Substitutions in an antibody Fv against the copper chaperone CopZ

The target is CopZ from Pedobacter cryoconitis: MKMLGLEISNLKDGYCISTVTLSVLNTPGAYLIAVLPGIMVISYEPLLTSVEKIMRAVTRLGYKIKKIVQ

The starting Fv, with heavy (H:) and light (L:) chains numbered sequentially and unprefixed residues belonging to CopZ, is: VH: EVKLVESGGGLVKPGGSLKLSCAASGFTIGSHVMSWVRQTADKRLEWVASIGVPGSTAYSGSVKGRFTISRDIARNILYLQMSSLRSEDTAMYYCARGSILKFGMDYWGQGTLVTVSA VL: DVVVTQTPLSLPVSLGDQASISCRSSQSLDDGFDPDGLEWYLQKPGQSPKLLIYKVSDRDSGVPDRFSGSGSGTDFTLKISRVEAEDLGVYYCFQFDFPQSTFGGGTKLEIK

Modelled complex:
């Protein structure tokens, strides 16, 4: 298991958070640790998924990732 | 039941403007990526524009600077404001809903025809 | 910019034949092309396009199992194991990615 932090510039209200949460959780091998305004912390299994796949689960909904922290 | 109904198409001269509407029911448009896709007479499909869940917008290069996608979440309506219209903008314009889980456009309207002719 | 090239443009078949449609992306997964955004749509005459396949190989609800998608890298294929009359129409591959998305040129599946 590895940790991934995403700083997201336009993650702002509760329903936006709910939608992106569903998208990340639908990614096999990804687990949500924390969601705060502008920040997601994700645990993932490298054999099942990748940073790129997790980032795509976020960006495909129109969110912008400013910073990646591992 | 999810339903999408486009309107506002018609005949317009080159250089003119037109505003398309897409009335949505059975879901909240603010929770989905919403897109406009057009189909020309040769049956080619062209993605035109999308508005993301947070309200961010994206445009194809062929329409950027001329078209504006927007939405009224309270009324559940998606819009496409078209300006500086050209003959190559002649197409059937579809409204489509992006699935949260499938990545695909899982529901499409029946389209509204835009004809740009002198 | 990602370009998605679809072949053939026209595919005449007899009912019961296997049909195969190819979709090739100008960029690979390692160059930011996300295969999870690779989809197939069918447009029957007089209808709006309908989602068939998403994430390369996942069938949408109600799509018969004679439809299968496969591929990796830049090369993707839609196969129909036994063509039926209801399968006729134009097939499009589509690469979805925010902030850009691209359709292939279409393949008309028609009876010889």
């Amino acid at each position: 298991m590895k940790m991934l932090g995403l700083e997201i510039s336009n993650l702002k209200d509760g329903y936006c958070i709910s939608t992106v949460t569903l998208s990340v959780l639908n990614t096999p091998g990804a687990y949500l640790i924390a969601v705060l305004p502008g920040i997601m912390v994700i645990s993932y299994e490298p054999l099942l998924t990748s940073v790129e796949k997790i980032m795509r689960a976020v960006t495909r909904l129109g969110y912008k990732i400013k910073k990646i922290v591992q | 039941e999810v339903k999408l109904v486009e309107s506002g198409g018609g005949l317009v001269k080159p250089g003119g403007s037109l505003k398309l509407s897409c009335a949505a029911s059975g879901f909240t448009i603010g929770s989905h990526v919403m897109s406009w896709v057009r189909q020309t007479a040769d049956k080619r499909l062209e993605w035109v524009a999308s508005i993301g869940v947070p309200g961010s917008t994206a445009y194809s290069g062929s329409v950027k600077g001329r078209f504006t996608i927007s939405r009224d979440i309270a009324r559940n309506i998606l819009y496409l404001q078209m300006s500086s219209l050209r003959s190559e903008d002649t197409a059937m314009y579809y409204c489509a809903r992006g699935s949260i889980l499938k990545f695909g456009m899982d529901y499409w309207g029946q389209g509204t025809l835009v004809t740009v002719s002198a | 910019d990602v370009v998605v090239t679809q072949t053939p443009l026209s595919l005449p078949v007899s009912l019961g034949d296997q049909a195969s449609i190819s979709c090739r992306s100008s960029q690979s997964l390692d160059d930011g092309f996300d295969p999870d955004g690779l989809e197939w749509y069918l447009q029957k005459p007089g209808q709006s396009p309908k989602l068939l396949i998403y994430k390369v190989s996942d069938r949408d609800s109600g799509v018969p199992d004679r439809f299968s998608g496969s591929g990796s890298g830049t090369d993707f294929t839609l196969k129909i194991s036994r063509v039926e009359a209801e399968d006729l129409g134009v097939y499009y591959c589509f690469q979805f990615d925010f902030p850009q998305s691209t359709f292939g040129g279409g393949t008309k599946l028609e009876i010889k």

All structures and binding effects here are computed predictions, not measurements.

1. The first mutant combines H:Gly52 to Asn, H:Pro54 to Asp, L:Asp34 to Gly and L:Asp97 to Ser. In CDR-H2, the glycine grazes Leu61 and Gly62, and the proline packs against Gly62 and Tyr63; both light-chain aspartates form salt bridges with Arg56. Predicted affinity is far lower than for the parent sequence. No reliable pose emerges, but stripping Arg56 of its acidic partners while making a packing residue charged is plausibly costly.

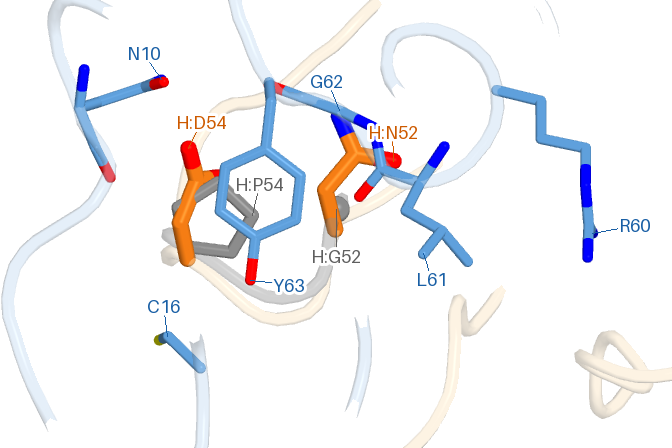
H:Pro54 to Asp and H:Gly52 to Asn on the parent's pose near Leu61, Gly62 and Tyr63, with old side chains gray, new ones orange and target residues blue. These views use one predicted model apiece and draw its polar contacts as dashes; the text goes by what most predictions agree on, which may be fewer bonds.

2. Next come H:Gly52 to Tyr, H:Ile100 to Asp and L:Asp36 to Gln. Beside the glycine's slight contact, the CDR-H3 isoleucine packs on Thr19 and hydrogen-bonds to Arg60 through its backbone, while the CDR-L1 aspartate pairs with Lys53. This mutant underperforms badly in silico. The pose shifts: H:Tyr52 lies against Leu61 and Gly62, but H:Val33 and H:Val53 lose Leu61. The tyrosine may crowd them out, while H:Asp100 and L:Gln36 contribute little contact.

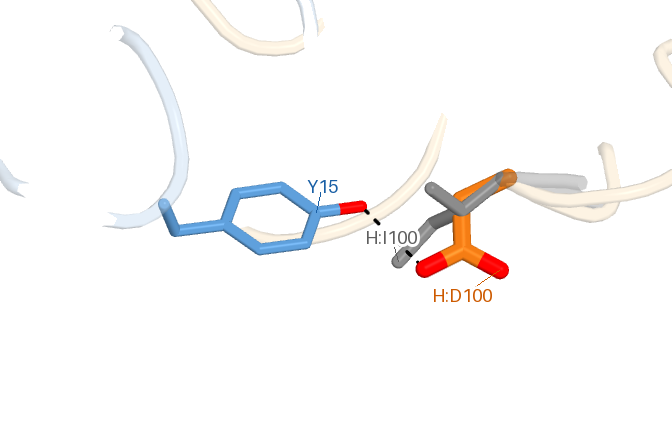
H:Ile100 to Asp near Tyr15, with the parent laid onto the new pose.

3. H:Pro54 to Leu, H:Ser56 to Ala and H:Phe103 to Val alter the packing on Gly62 and Tyr63, a hydrogen-bond partner of the Gly62 backbone, and a ring resting on Arg60, respectively. The mutant is predicted to bind much more weakly, and its placement is uncertain. Losing proline's rigidity, serine's hydroxyl or the aromatic face could each matter.

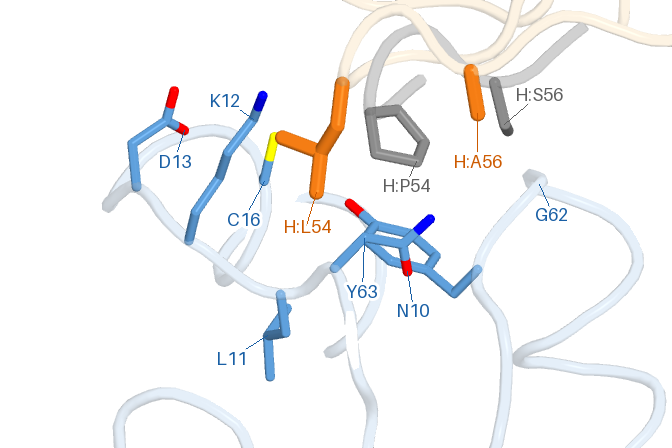
H:Pro54 to Leu and H:Ser56 to Ala on the parent's pose, near Asn10, Gly62 and Tyr63.

4. H:Phe103 to Leu replaces the ring on Arg60, L:Phe33 to Tyr changes a residue that only brushes Arg56, and L:Asp97 to Gly removes a salt bridge to Arg56. Predicted affinity is much lower. With no dependable pose, I can only infer that both arginines lose useful partners; leucine cannot offer the flat face that suits a guanidinium group.

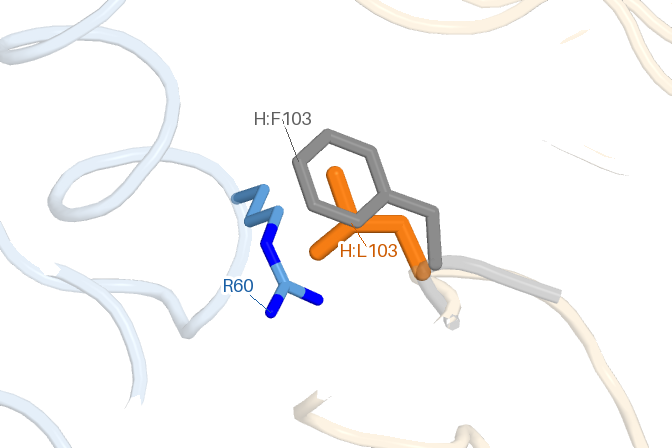
H:Phe103 to Leu beside Arg60, laid onto the parent's pose.

5. Here the substitutions are H:Gly30 to Val, at a glancing CDR-H1 contact with Tyr15; H:Pro54 to Phe, against Gly62 and Tyr63; and L:Asp97 to Tyr, opposite Arg56. In silico the mutant underperforms by a wide margin and finds no convincing pose. Every replacement of H:Pro54 has now gone this way, suggesting that its compact ring matters, although it has never been changed alone.

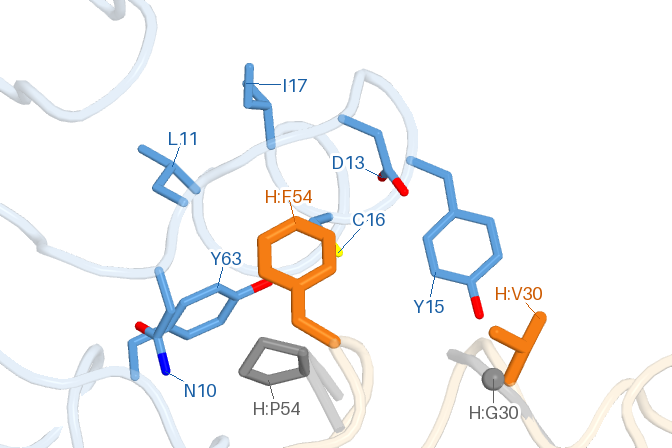
H:Pro54 to Phe and H:Gly30 to Val on the parent's pose, near Asn10, Tyr15 and Tyr63.

6. This mutant carries L:Phe33 to Ile, L:Phe96 to Leu and L:Phe98 to Tyr. The first ring skims Arg56; the other two, in CDR-L3, pack on Arg60, with L:Phe98 also reaching Gly62. It is predicted to bind more weakly. L:Ile33 finds Leu48 and Thr49 and L:Leu96 stays on Arg60, but L:Tyr98 has no lasting contact. Thinner aromatic cover over Arg60 may outweigh the new packing.

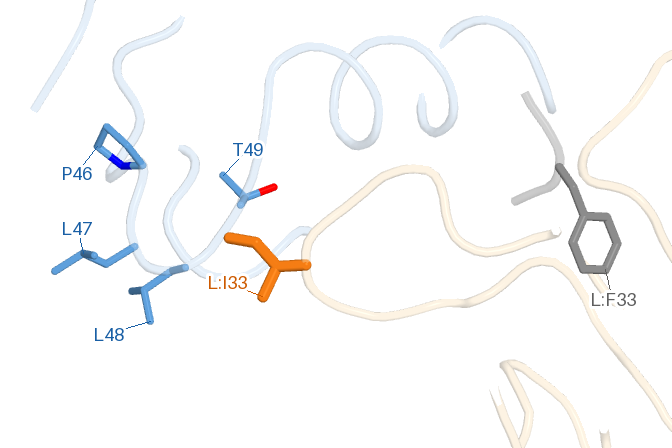
L:Phe33 to Ile near Leu48 and Thr49, with the parent laid onto the new pose.

7. H:Ser99 to Ala changes a marginal neighbor of Arg60, and L:Gly32 to Ile a residue whose backbone hydrogen-bonds to Arg56. Predicted affinity is lower. Neither new residue holds a contact with CopZ. A bulky, branched side chain may keep CDR-L1 from presenting its backbone to the arginine.

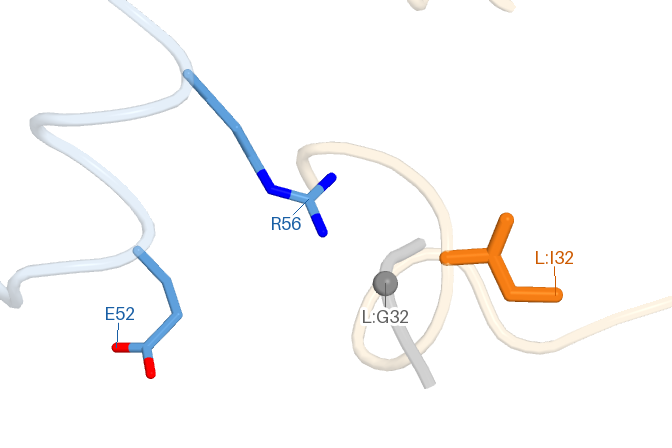
L:Gly32 to Ile near Glu52 and Arg56.

8. H:Ser31 to Arg and H:Val53 to Ile accompany L:Asp36 to Glu and L:Asp97 to Asn. The serine grazes Tyr15 and Thr19; the valine packs among Cys16, Thr19, Leu61 and Tyr63, with a backbone-to-backbone hydrogen bond to Leu61; the aspartates pair with Lys53 and Arg56, respectively. The mutant underperforms in silico. H:Arg31 lies against Tyr15 and H:Ile53 retains Leu61 and Tyr63, but L:Glu36 misses Lys53 and L:Asn97 offers Arg56 only a neutral hydrogen bond. Weaker charge pairing is a likely cause.

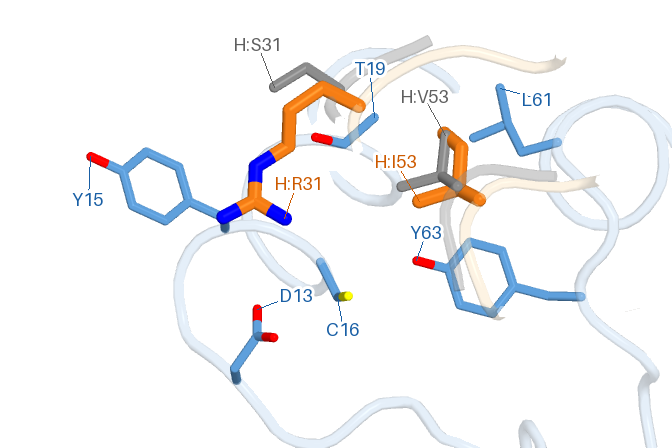
H:Val53 to Ile and H:Ser31 to Arg near Tyr15, Thr19, Leu61 and Tyr63.

9. H:Val33 to Thr and H:Phe103 to Ser put hydroxyls where nonpolar groups pack on Leu61 and Arg60. Weaker binding is predicted. H:Thr33 hydrogen-bonds to the Arg60 backbone and H:Ser103 still meets Arg60, but H:Ile100 loses its packing on Thr19 and L:Asp36 its salt bridge to Lys53. The new polar contact apparently does not repay the lost hydrophobic surface.

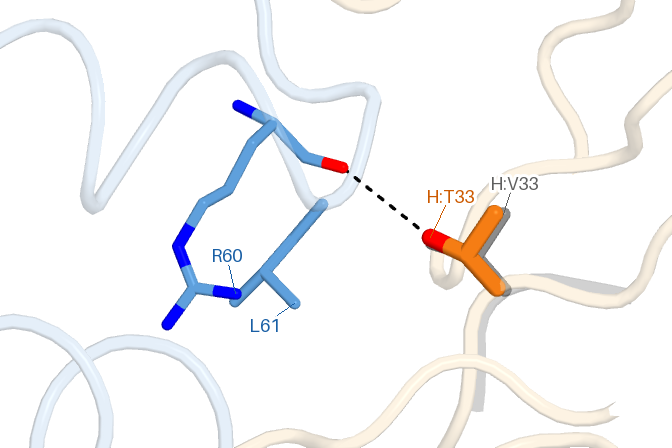
H:Val33 to Thr beside Arg60 and Leu61.

10. L:Gly32 to Ala and L:Phe33 to Met revisit the backbone hydrogen bond to Arg56 and the faint contact next to it. Predicted affinity is essentially unchanged, and the parent sequence stays. L:Ala32 keeps the hydrogen bond that isoleucine lost, so a methyl group seems to fit, and L:Met33 is as peripheral as the phenylalanine.

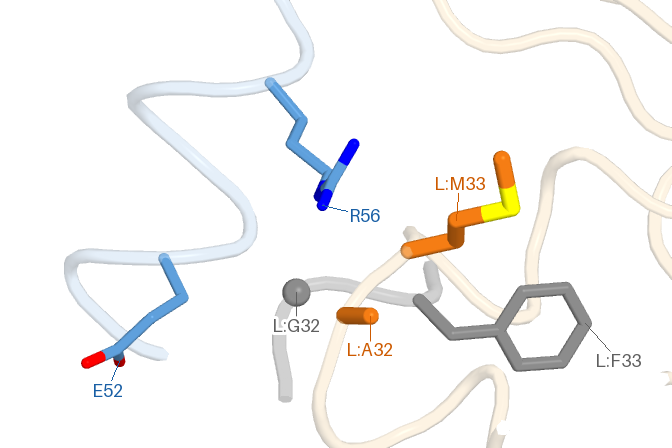
L:Phe33 to Met and L:Gly32 to Ala near Glu52 and Arg56.

11. In CDR-H3, H:Ser99 to Leu and H:Phe103 to Val change a slight contact and a packing contact with Arg60. The mutant is predicted to bind far more weakly. H:Leu99 makes no stable contact and H:Val103 hardly reaches Arg60; L:Phe33 settles on Leu48, Thr49 and Ser50, while L:Asp34 stops packing on Arg56. As with leucine and serine, valine at H:103 seems a poor substitute for the ring.

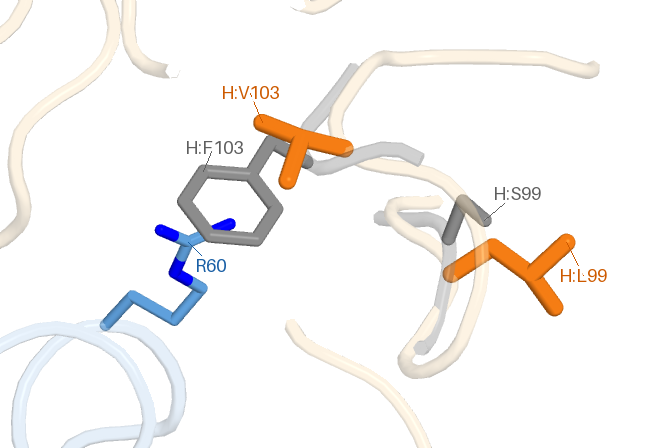
H:Phe103 to Val and H:Ser99 to Leu beside Arg60.

12. H:Gly30 to Arg, at the fringe near Tyr15, is paired with L:Phe98 to Tyr, on Arg60 and Gly62. The mutant performs about level with the parent sequence in silico and is not kept. H:Arg30 forms a salt bridge with Asp13 and packs on Tyr15, while L:Tyr98 keeps only Gly62. Gain and loss may cancel.

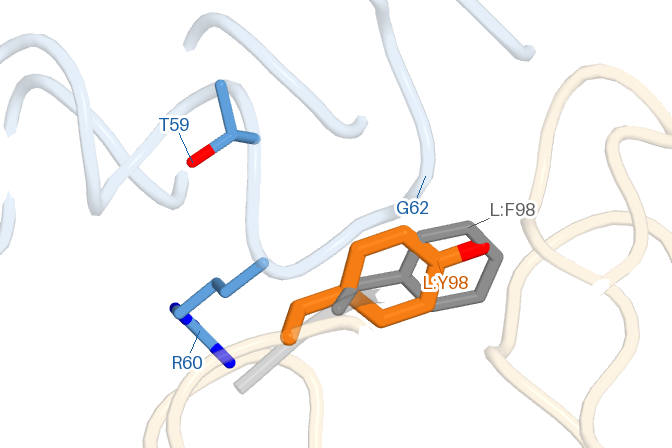
L:Phe98 to Tyr near Thr59, Arg60 and Gly62.

13. H:Val53 to Ile, in the patch around Leu61 and Tyr63, now comes with L:Phe33 to Pro, where the ring barely meets Arg56. This mutant is predicted to bind more tightly and becomes the parent sequence. H:Ile53 keeps the backbone bond to Leu61 and all its packing partners except Cys16. L:Pro33 packs on Leu48 and Thr49, and L:Asp31 gains a backbone hydrogen bond to Ser50 and a salt bridge with Lys53. Proline may set CDR-L1 in a better shape, though the two effects cannot be separated.

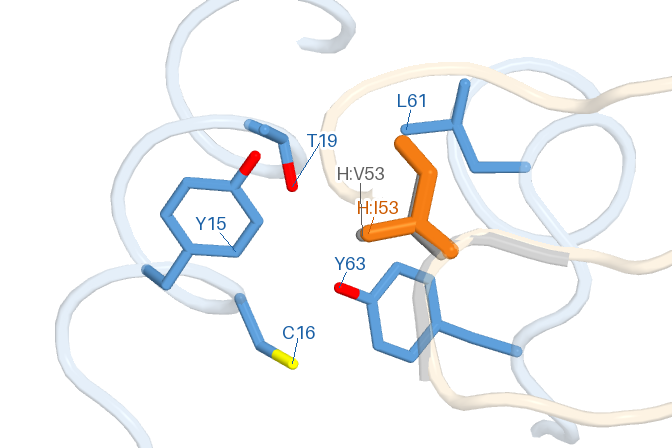
H:Val53 to Ile among Cys16, Thr19, Leu61 and Tyr63.

14. The next set is H:Ser31 to Gly, H:Gly98 to Asp, L:Asp36 to Glu and L:Pro99 to Glu. In the current parent, the serine packs on Tyr15 and bonds to it through the backbone, L:Asp36 pairs with Lys53 and Arg60, and the other two make no steady contact. Predicted affinity is higher, and all four are carried forward. H:Asp98 forms a salt bridge with Arg60, L:Glu36 pairs with Lys53 and Arg56, H:Gly31 keeps the backbone bond, and L:Glu99 just reaches Lys64. Added negative charge probably suits this basic helix. L:Glu36 missed Lys53 in mutant 8, so its value seems to depend on context.

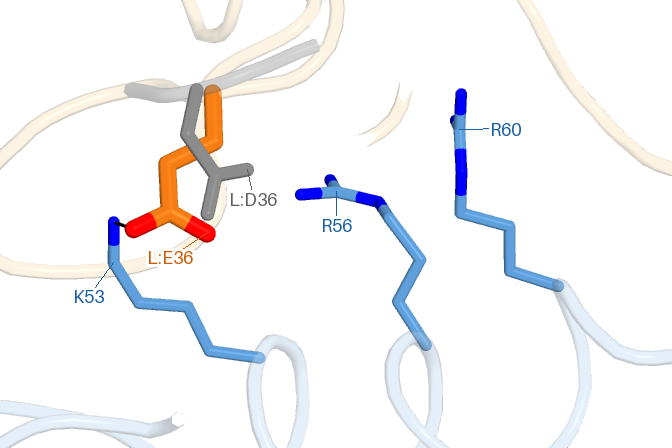
L:Asp36 to Glu near Lys53, Arg56 and Arg60.

15. H:Ile100 to Tyr joins L:Pro33 to Trp, L:Glu39 to Asp and L:Phe98 to Leu. The isoleucine packs on Thr19, Ser23 and Leu61, the proline on Leu48 and Thr49, and the phenylalanine on Gly62; the glutamate pairs with Arg60. The mutant underperforms severely in silico. H:Tyr100 still packs, but L:Trp33 and L:Leu98 make only glancing contacts, L:Asp39 loses Arg60, and L:Asp31 lets go of Ser50 and Lys53. Aspartate is probably too short here, and tryptophan may undo the loop's shape.

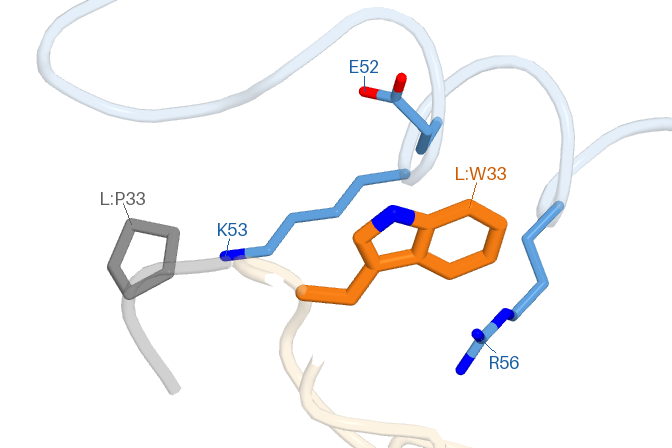
L:Pro33 to Trp near Glu52, Lys53 and Arg56, with the parent laid onto the new pose.

16. H:Gly30 to Ser changes the faint contact with Tyr15, while L:Asp58 to Asn in CDR-L2 and L:Gln100 to Asn in CDR-L3 change residues with no stable hold on CopZ. The mutant outperforms the parent sequence in silico and replaces it. None of the three gains a contact; elsewhere H:Ile100 picks up Leu22 and L:Asp31 loses its salt bridge to Lys53. The contacts do not explain the gain.

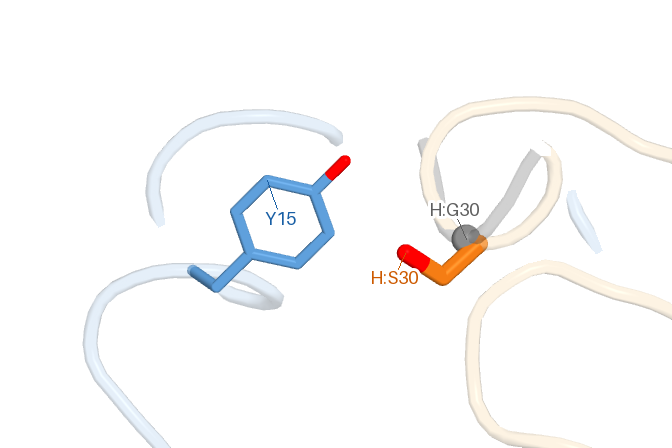
H:Gly30 to Ser beside Tyr15.

17. H:Ile53 to Phe, H:Ile100 to Tyr, H:Leu101 to Thr and L:Gly32 to Thr come together. Both isoleucines pack on Thr19 and Leu61, with H:Ile53 also on Tyr63 and H:Ile100 on Leu22. The leucine packs on Leu22 and Asn26 and bonds to Asn26 through its backbone; the glycine skirts Ser50 and Lys53. Predicted affinity is far lower, so the parent sequence stands. H:Phe53 and L:Thr32 keep their predecessors' contacts, but H:Tyr100 loses Leu61, H:Thr101 scarcely touches Asn26, and H:Pro54 slips off Gly62. A loosened hydrophobic grip by CDR-H3 is a plausible cause.

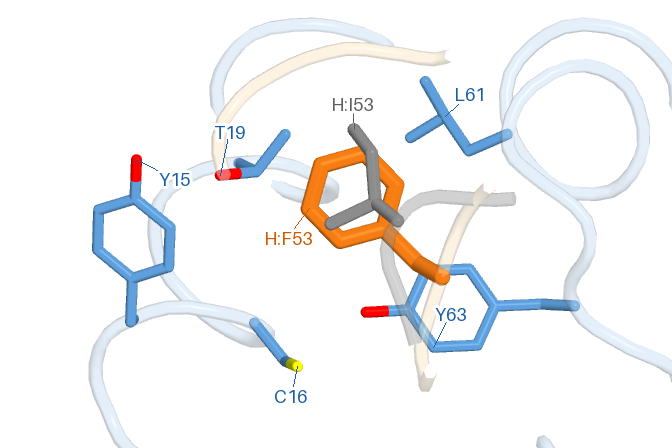
H:Ile53 to Phe among Thr19, Leu61 and Tyr63.

The best design is mutant 16, which accumulates the substitutions of mutants 13, 14 and 16 and is predicted to bind far more tightly than the start, with a confidently modelled interface: VH: EVKLVESGGGLVKPGGSLKLSCAASGFTISGHVMSWVRQTADKRLEWVASIGIPGSTAYSGSVKGRFTISRDIARNILYLQMSSLRSEDTAMYYCARDSILKFGMDYWGQGTLVTVSA VL: DVVVTQTPLSLPVSLGDQASISCRSSQSLDDGPDPEGLEWYLQKPGQSPKLLIYKVSNRDSGVPDRFSGSGSGTDFTLKISRVEAEDLGVYYCFQFDFENSTFGGGTKLEIK

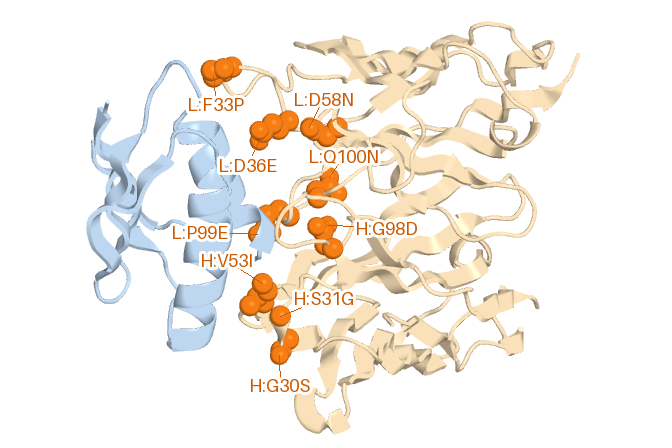
The final complex, with CopZ pale blue, the Fv pale orange and side chains that differ from the start as orange spheres.

The predictions favor a binder that meets two kinds of surface on CopZ. The patch of Thr19, Leu22, Leu61, Gly62 and Tyr63 takes medium-sized nonpolar side chains: H:Val33, H:Ile53, H:Pro54, H:Ile100 and H:Leu101. Hydrogen bonds from the H:Gly31, H:Ile53 and H:Leu101 backbones and from H:Ser56 secure this packing. The basic helix takes acids, with H:Asp98 and L:Glu39 on Arg60, L:Asp31 on Arg56 and L:Glu36 on Lys53. Arg60 also appears to want aromatic cover from H:Phe103, L:Phe96 and L:Phe98. In CDR-L1, the models favor a small residue at L:32 and proline at L:33, against Leu48 and Thr49.

They argue against shrinking H:Phe103, replacing H:Pro54, putting polar residues or large rings into the nonpolar patch, shortening L:Glu39, and removing the acid at L:97, even though it has no steady contact in the final model. Since no substitution was tested alone, these preferences are inferred from combinations.